Fitting a nanobody to a YcgL domain

How can a binder cover exposed hydrocarbon while satisfying the charges and polar groups around it? That is the problem posed by this site on the YcgL domain-containing protein KDI52_06565 from a Xanthomonadales bacterium, where leucines and aromatic rings lie among glutamates, lysines and amides. All structures here are modelled, and the effect of each change is inferred from computation, not measured.

Target: MICQVYRSDTKEGLYLYLSDNEQIEDLQPELLKLIGKYTHVMELDLNSRSQLAQADIEKVKQSLSENGYYLQFPPDPVKNVLKYT

Starting nanobody: DVQLVESGGGLVNPGGSLRLSCAASGRTVSDYAMGWFRQAPGKEREFVVAINSLGYTIDAVSLEGRFTISRDNAKNTVYLQINSLRPEDTAVYYCASSDDEGGLLGVLPSQYAYWGQGTLVTVSS

Folding the sequences together gives this model.
């Protein structure tokens, strides 16, 4: 399972895993607003890995299969107070 | 068995405010994604706002920030604050809960496993 990994440039520690058959421009507007500006980080083959640094690989695979994406939030929600308008 | 019970709906004037409640049983609301959806007569159920287990929130762009989700973990209850009410906000409002404990922040009805019965909000025209 191949996915594309993006980092939010405006929300520290927020990453998007996107199914390889999805385009980031086609995400729901609410998700694009949440992510803000973003940078492509890497292409990742989830079948060649048994662990991810900050995510459960099986949950990532399930979300990509069911929803086409997976959002990885930072582990400290107090430090990452998100400002949305 | 998970149950969600919405309350607080009613008739309100345009420009007013209303707070809806969603009391949960059979699960802890802070462990799952919780969302509010609405359905106007003859229309599809549409996303309003959601909060995930980590406290991050997301709201529908079309609603211009007038809708805010919060939760009270001690009461195991989720709230929807609706401000600047408009006649087009007239709908049945539904509370929903995911099966996913992993920080899901879902904007689609298919991402939620459990639903309340709904509470009607009517905004006079």

Residues are numbered sequentially along each chain, with no antibody numbering scheme. At the start, the binder's framework residues F47 and V61 meet the target helix bearing E30. Its CDR2 loop rests on that helix and on target F73 and P74, while CDR3 reaches target Q28, N67, Y69 and F73. Each round alters the parent, the best design so far, and is judged against it.

Does S110R, in CDR3, favour binding or disfavour it? Prediction: it favours it. The serine has no lasting contact, whereas arginine donates a hydrogen bond to the backbone of target E66. Its longer reach probably explains the gain. R110 is carried forward.

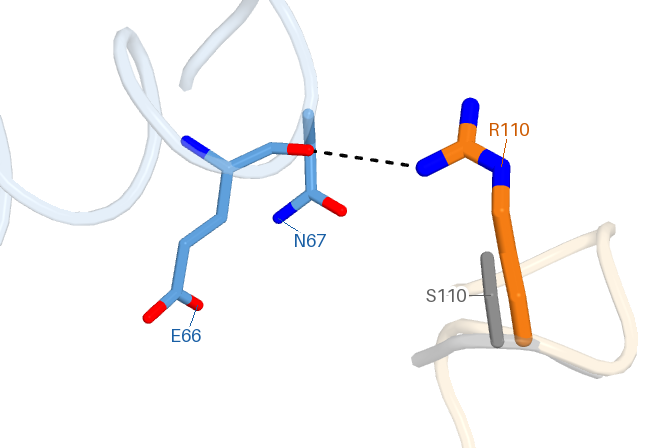
S110R beside target E66 and N67, with the old side chain gray, the new one orange and target residues blue. The close-ups each come from a single predicted structure, whose polar contacts are dashed; only those that persist from model to model count as bonds in the text.

Is binding worse or better with S30L, in CDR1? Prediction: neither; it is about the same. Serine and leucine alike make no steady contact. Elsewhere, binder D100 gains a salt bridge to target K59 and binder Q111 loses its hydrogen bond to target N67. The parent stays.

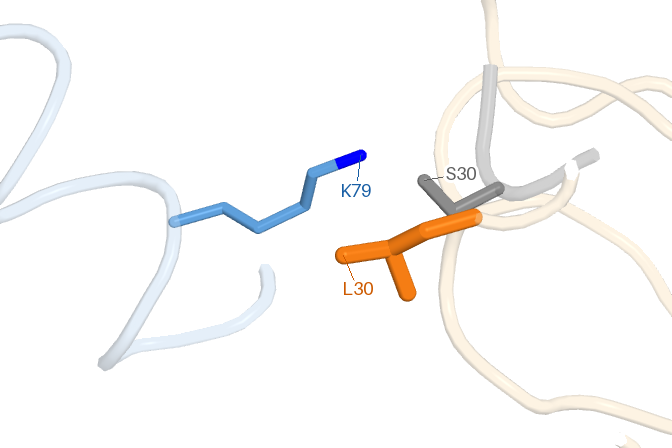
S30L with target K79.

If E101W were made in CDR3, would binding suffer? Prediction: no, it would hold steady. Glutamate only grazes target K59, while tryptophan lies against K59 and Y70. Binder V61 meanwhile loses touch with target K33. The added ring brings no net benefit and is not kept.

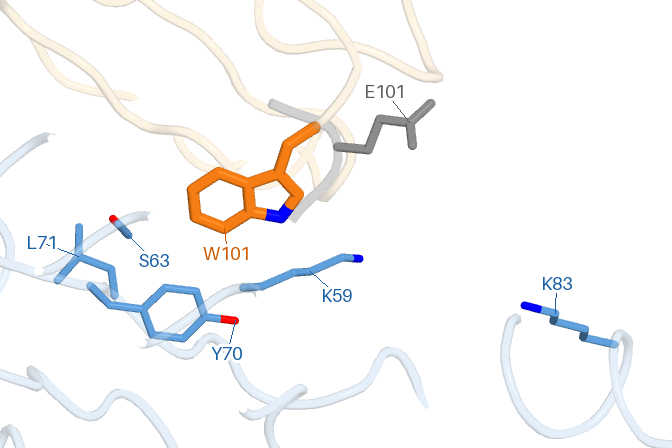
E101W with target K59, Y70 and L71.

Does S30A, in CDR1, help binding or hinder it? Prediction: neither, it seems. Alanine, like serine and leucine, forms no lasting contact, so this position appears to lie outside the interface. S30 remains.

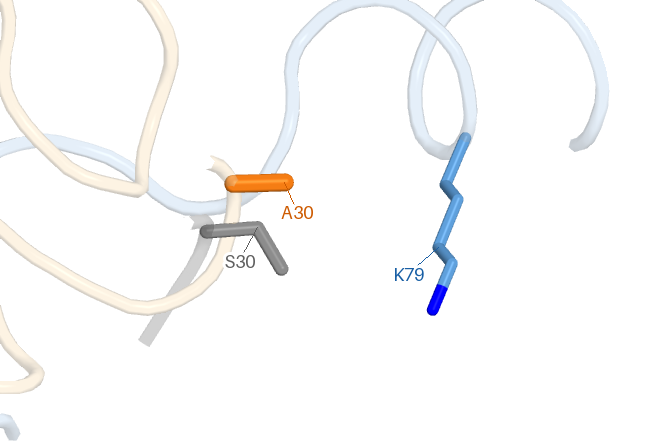
S30A with target K79.

Is binding worse or better with L104F, in CDR3? Prediction: far better. Both side chains merely brush target N67 and Y69, so direct contact does not explain the gain. The surroundings shift, however. The backbone of binder L105 now hydrogen-bonds to target Y69, binder V107 reaches target E30, and binder D100 approaches the like-charged target E66. Binder I58, V61 and L105 lose contact with target L31, K33 and F73, respectively. The ring may settle CDR3 into a more suitable shape. F104 joins the parent.

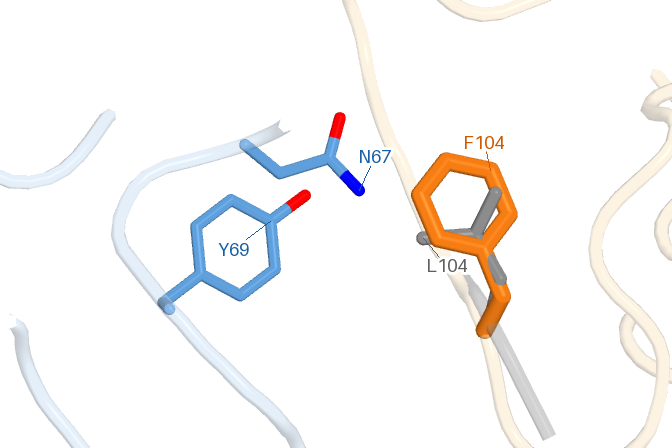
L104F beside target N67 and Y69.

If A33S/S98P/G103T were made, spanning CDR1 and CDR3, would binding suffer? Prediction: no, it would actually improve. Binder positions 33 and 98 have no steady target contact before or after. Glycine 103 skims target L71 and F73, whereas threonine sits against F73, and binder E101 now leans on and hydrogen-bonds to target Y70. Adding proline and removing glycine could stiffen the loop, but no single change can be credited. All three are carried forward.

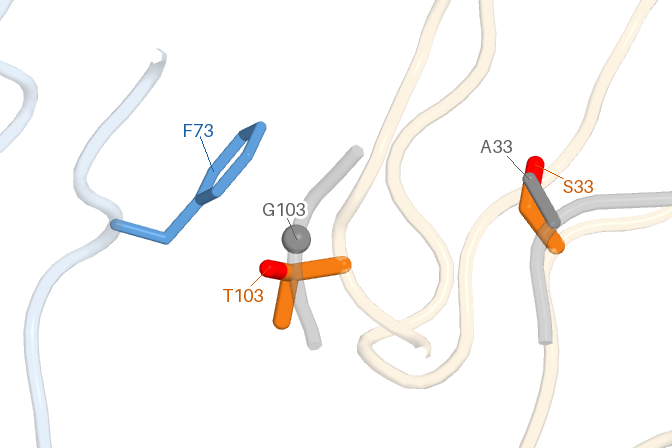
G103T and A33S with target F73.

Does L105W, in CDR3, favour binding or disfavour it? Prediction: it strongly disfavours it. Tryptophan contacts target L34 and F73, but the backbone hydrogen bond to target Y69 disappears. Binder E101 stops packing on target Y70, though binder Y56 gains target P74. The bulky ring probably displaces the loop. L105 stays.

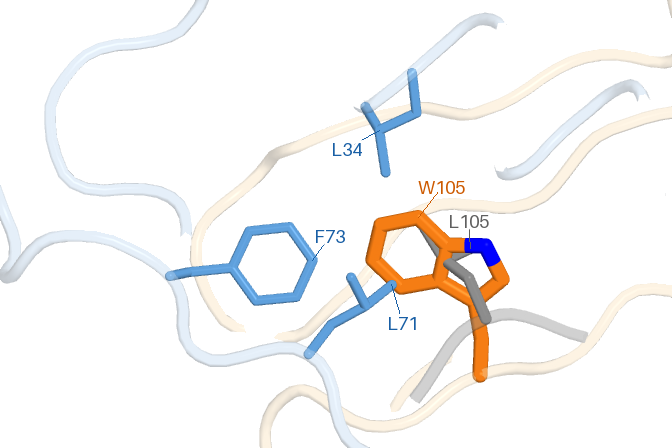
L105W among target L34, L71 and F73.

Is binding worse or better with I58L, in CDR2? Prediction: essentially unchanged. Leucine keeps isoleucine's contacts with target E30 and L34 and adds L31, while binder E101 forms a salt bridge to target K59. Either isomer seems to suit the helix's hydrocarbon surface. The parent keeps I58.

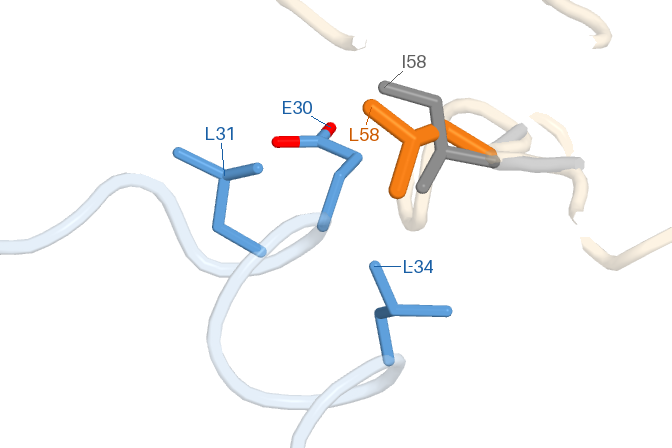
I58L against target E30, L31 and L34.

If L105I were made in CDR3, would binding suffer? Prediction: yes, it would. The backbone hydrogen bond to target Y69 survives, so the contacts do not account for the loss. Isoleucine branches closer to the backbone and may fit this spot less comfortably. Leucine is retained.

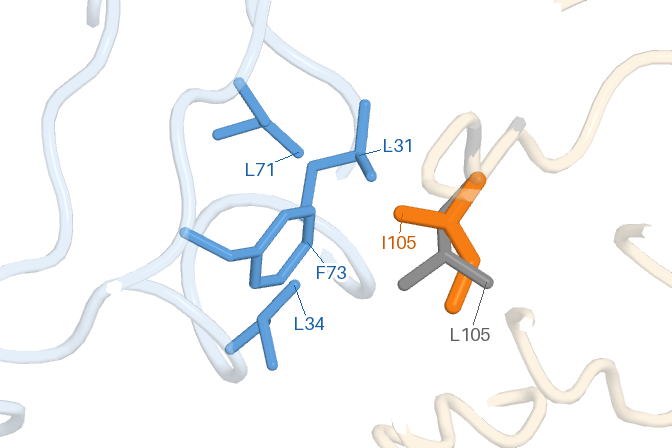
L105I among target L31, L34, L71 and F73.

Does Q111L, in CDR3, help binding or hinder it? Prediction: it hinders it. Glutamine hydrogen-bonds to target N67 and Y69, while leucine can only rest against N67. These polar groups apparently want a polar partner, and Q111 stays.

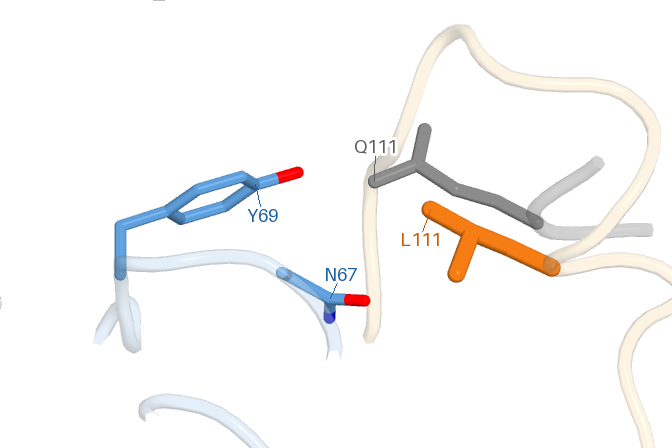
Q111L beside target N67 and Y69.

Is binding worse or better with Y56Q, in CDR2? Prediction: worse. Tyrosine lies against target K11 and F73. Glutamine still touches F73 and hydrogen-bonds to K11, and binder E101 gains a salt bridge to target K59. These polar gains seem not to replace a broad, flat ring. The change is dropped.

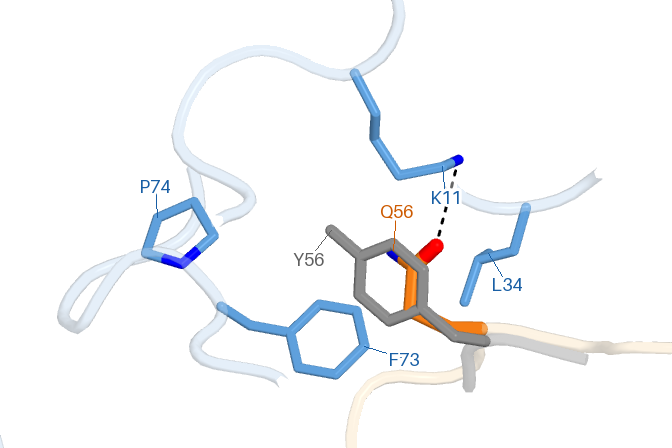
Y56Q with target K11, L34, F73 and P74.

If Y56L were made in CDR2, would binding suffer? Prediction: yes, it would weaken. Leucine keeps target F73 but trades K11 for Y84. Binder D100 leaves target E66 for a salt bridge with target K59, which binder E101 also touches. Since glutamine and leucine both fall short, tyrosine's aromatic shape probably matters beyond its hydrophobicity. Y56 remains.

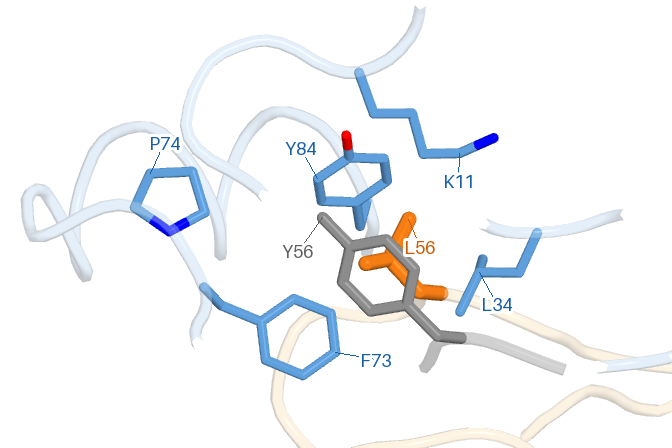
Y56L with target K11, F73 and Y84.

Does L105S, in CDR3, favour binding or disfavour it? Prediction: it strongly disfavours it. Serine only grazes target L31, L71 and F73, and the backbone bond to target Y69 is lost. Binder E101 lets go of target Y70, binder D100 leaves target E66, and binder L54 and Y56 pick up target D76 and P74, respectively. With larger, smaller and differently branched replacements all faring worse, leucine's particular shape seems to seat the loop. It stays.

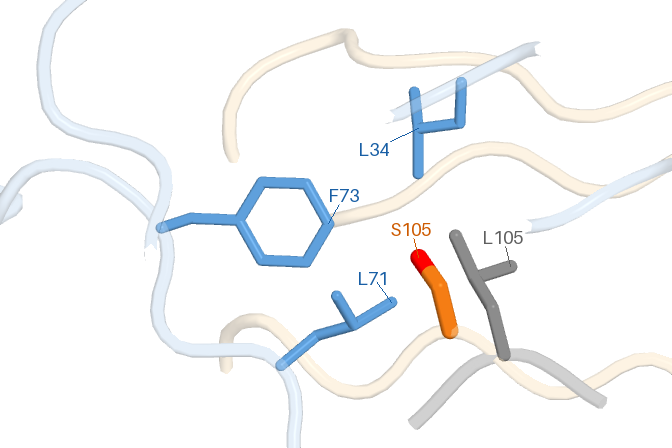
L105S with target L34, L71 and F73.

Is binding worse or better with D59N, in CDR2? Prediction: neither; it is much the same. Aspartate forms a salt bridge with target K33, while neutral asparagine just brushes target E30. The bridge seems to contribute little, perhaps because water competes for the charges. The parent keeps D59.

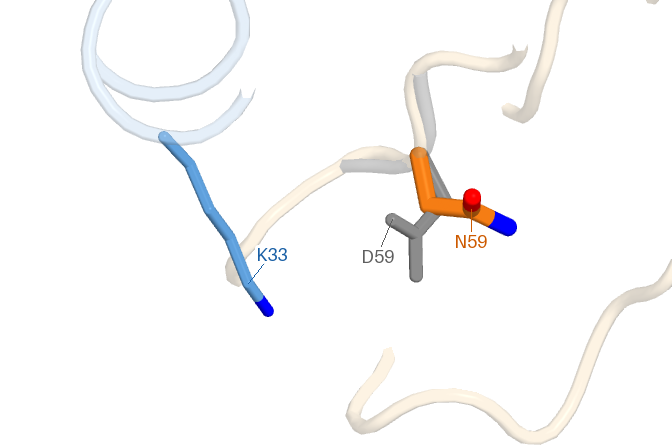
D59N with target K33.

If D100G were made in CDR3, would binding suffer? Prediction: no, it would hold steady. Aspartate sits near the negative target E66, whereas glycine makes no lasting contact. Binder E101 shifts its packing from target Y70 to K59. Removing the apparent repulsion brings no clear gain, and the change is not adopted.

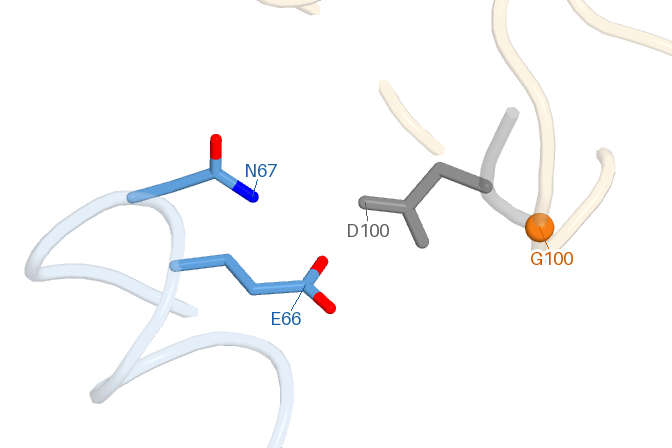
D100G beside target E66 and N67.

Does D100S, in CDR3, help binding or hinder it? Prediction: neither, it seems. Serine also removes the like-charge pairing and lightly touches target N67. Binder F104 settles against N67, while binder E101 gains target K59 but loses its hydrogen bond to target Y70. As with glycine, the result suggests that the repulsion is mild or its relief is offset. D100 stays.

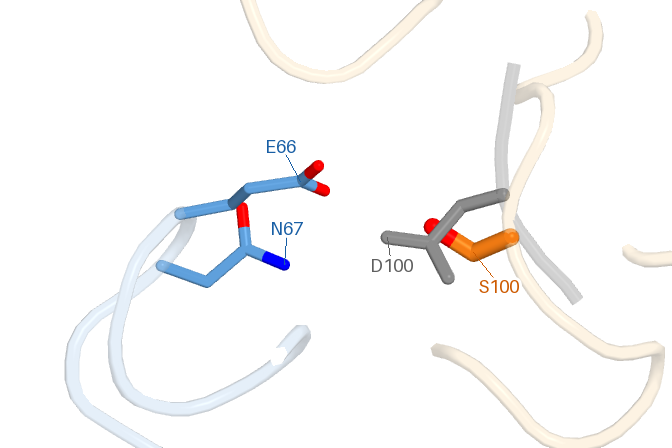
D100S beside target E66 and N67.

Is binding worse or better with F104L, in CDR3? Prediction: far worse. Again, both residues scarcely touch target N67 and Y69. With leucine restored, binder E101 loses its hold on target Y70 and binder D100 moves away from target E66. The reversal confirms the ring's importance in the models, probably through loop shape. F104 is kept.

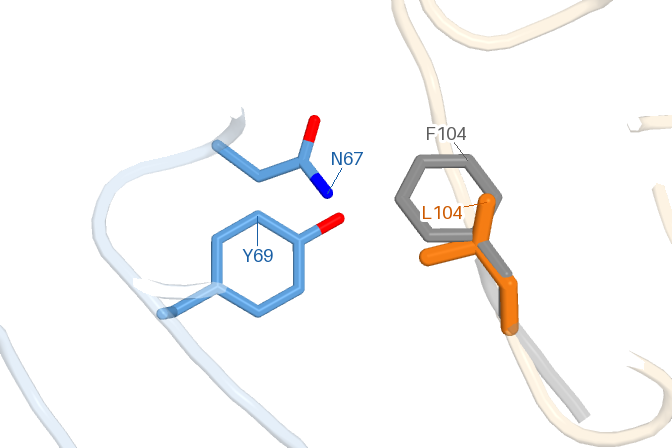
F104L beside target N67 and Y69.

The best design overall carries A33S/S98P/G103T/L104F/S110R. It is predicted to bind far better than the starting nanobody, with a confidently modelled interface.

Final nanobody: DVQLVESGGGLVNPGGSLRLSCAASGRTVSDYSMGWFRQAPGKEREFVVAINSLGYTIDAVSLEGRFTISRDNAKNTVYLQINSLRPEDTAVYYCASPDDEGTFLGVLPRQYAYWGQGTLVTVSS

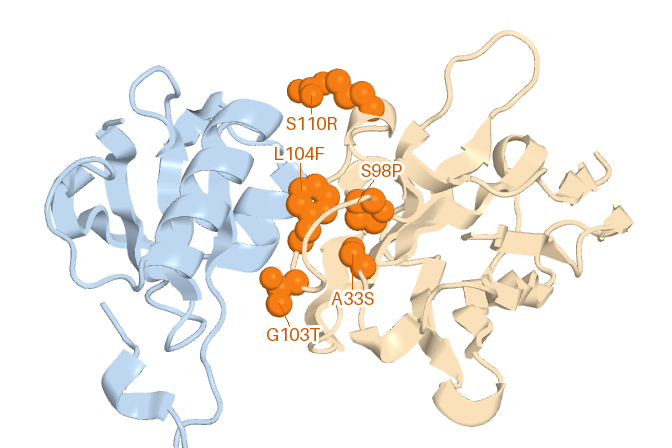
The final complex, with the target pale blue, the binder pale orange and side chains that differ from the start as orange spheres.

What does this target want from a binder? The predictions favour a CDR3 with phenylalanine at 104 and leucine at 105, whose backbone bonds to target Y69. They favour polar partners near target E66, N67 and Y69, supplied by binder R110 and Q111, and an aromatic tyrosine at binder 56 against target K11 and F73. Binder S33, P98 and T103 are supported only as a set. Binder F47, V61 and V107 cover target E30, and binder L54 meets target F73, though these positions go untested.

The predictions tolerate either isoleucine or leucine at binder 58 and are indifferent to the individual swaps tried at 30, 59, 100 and 101. They advise against resizing or rebranching binder L105, giving up the ring at 56 or 104, and replacing the amide at 111 with hydrocarbon. Here, an extra contact or a tidier charge pairing does not by itself mean better predicted binding.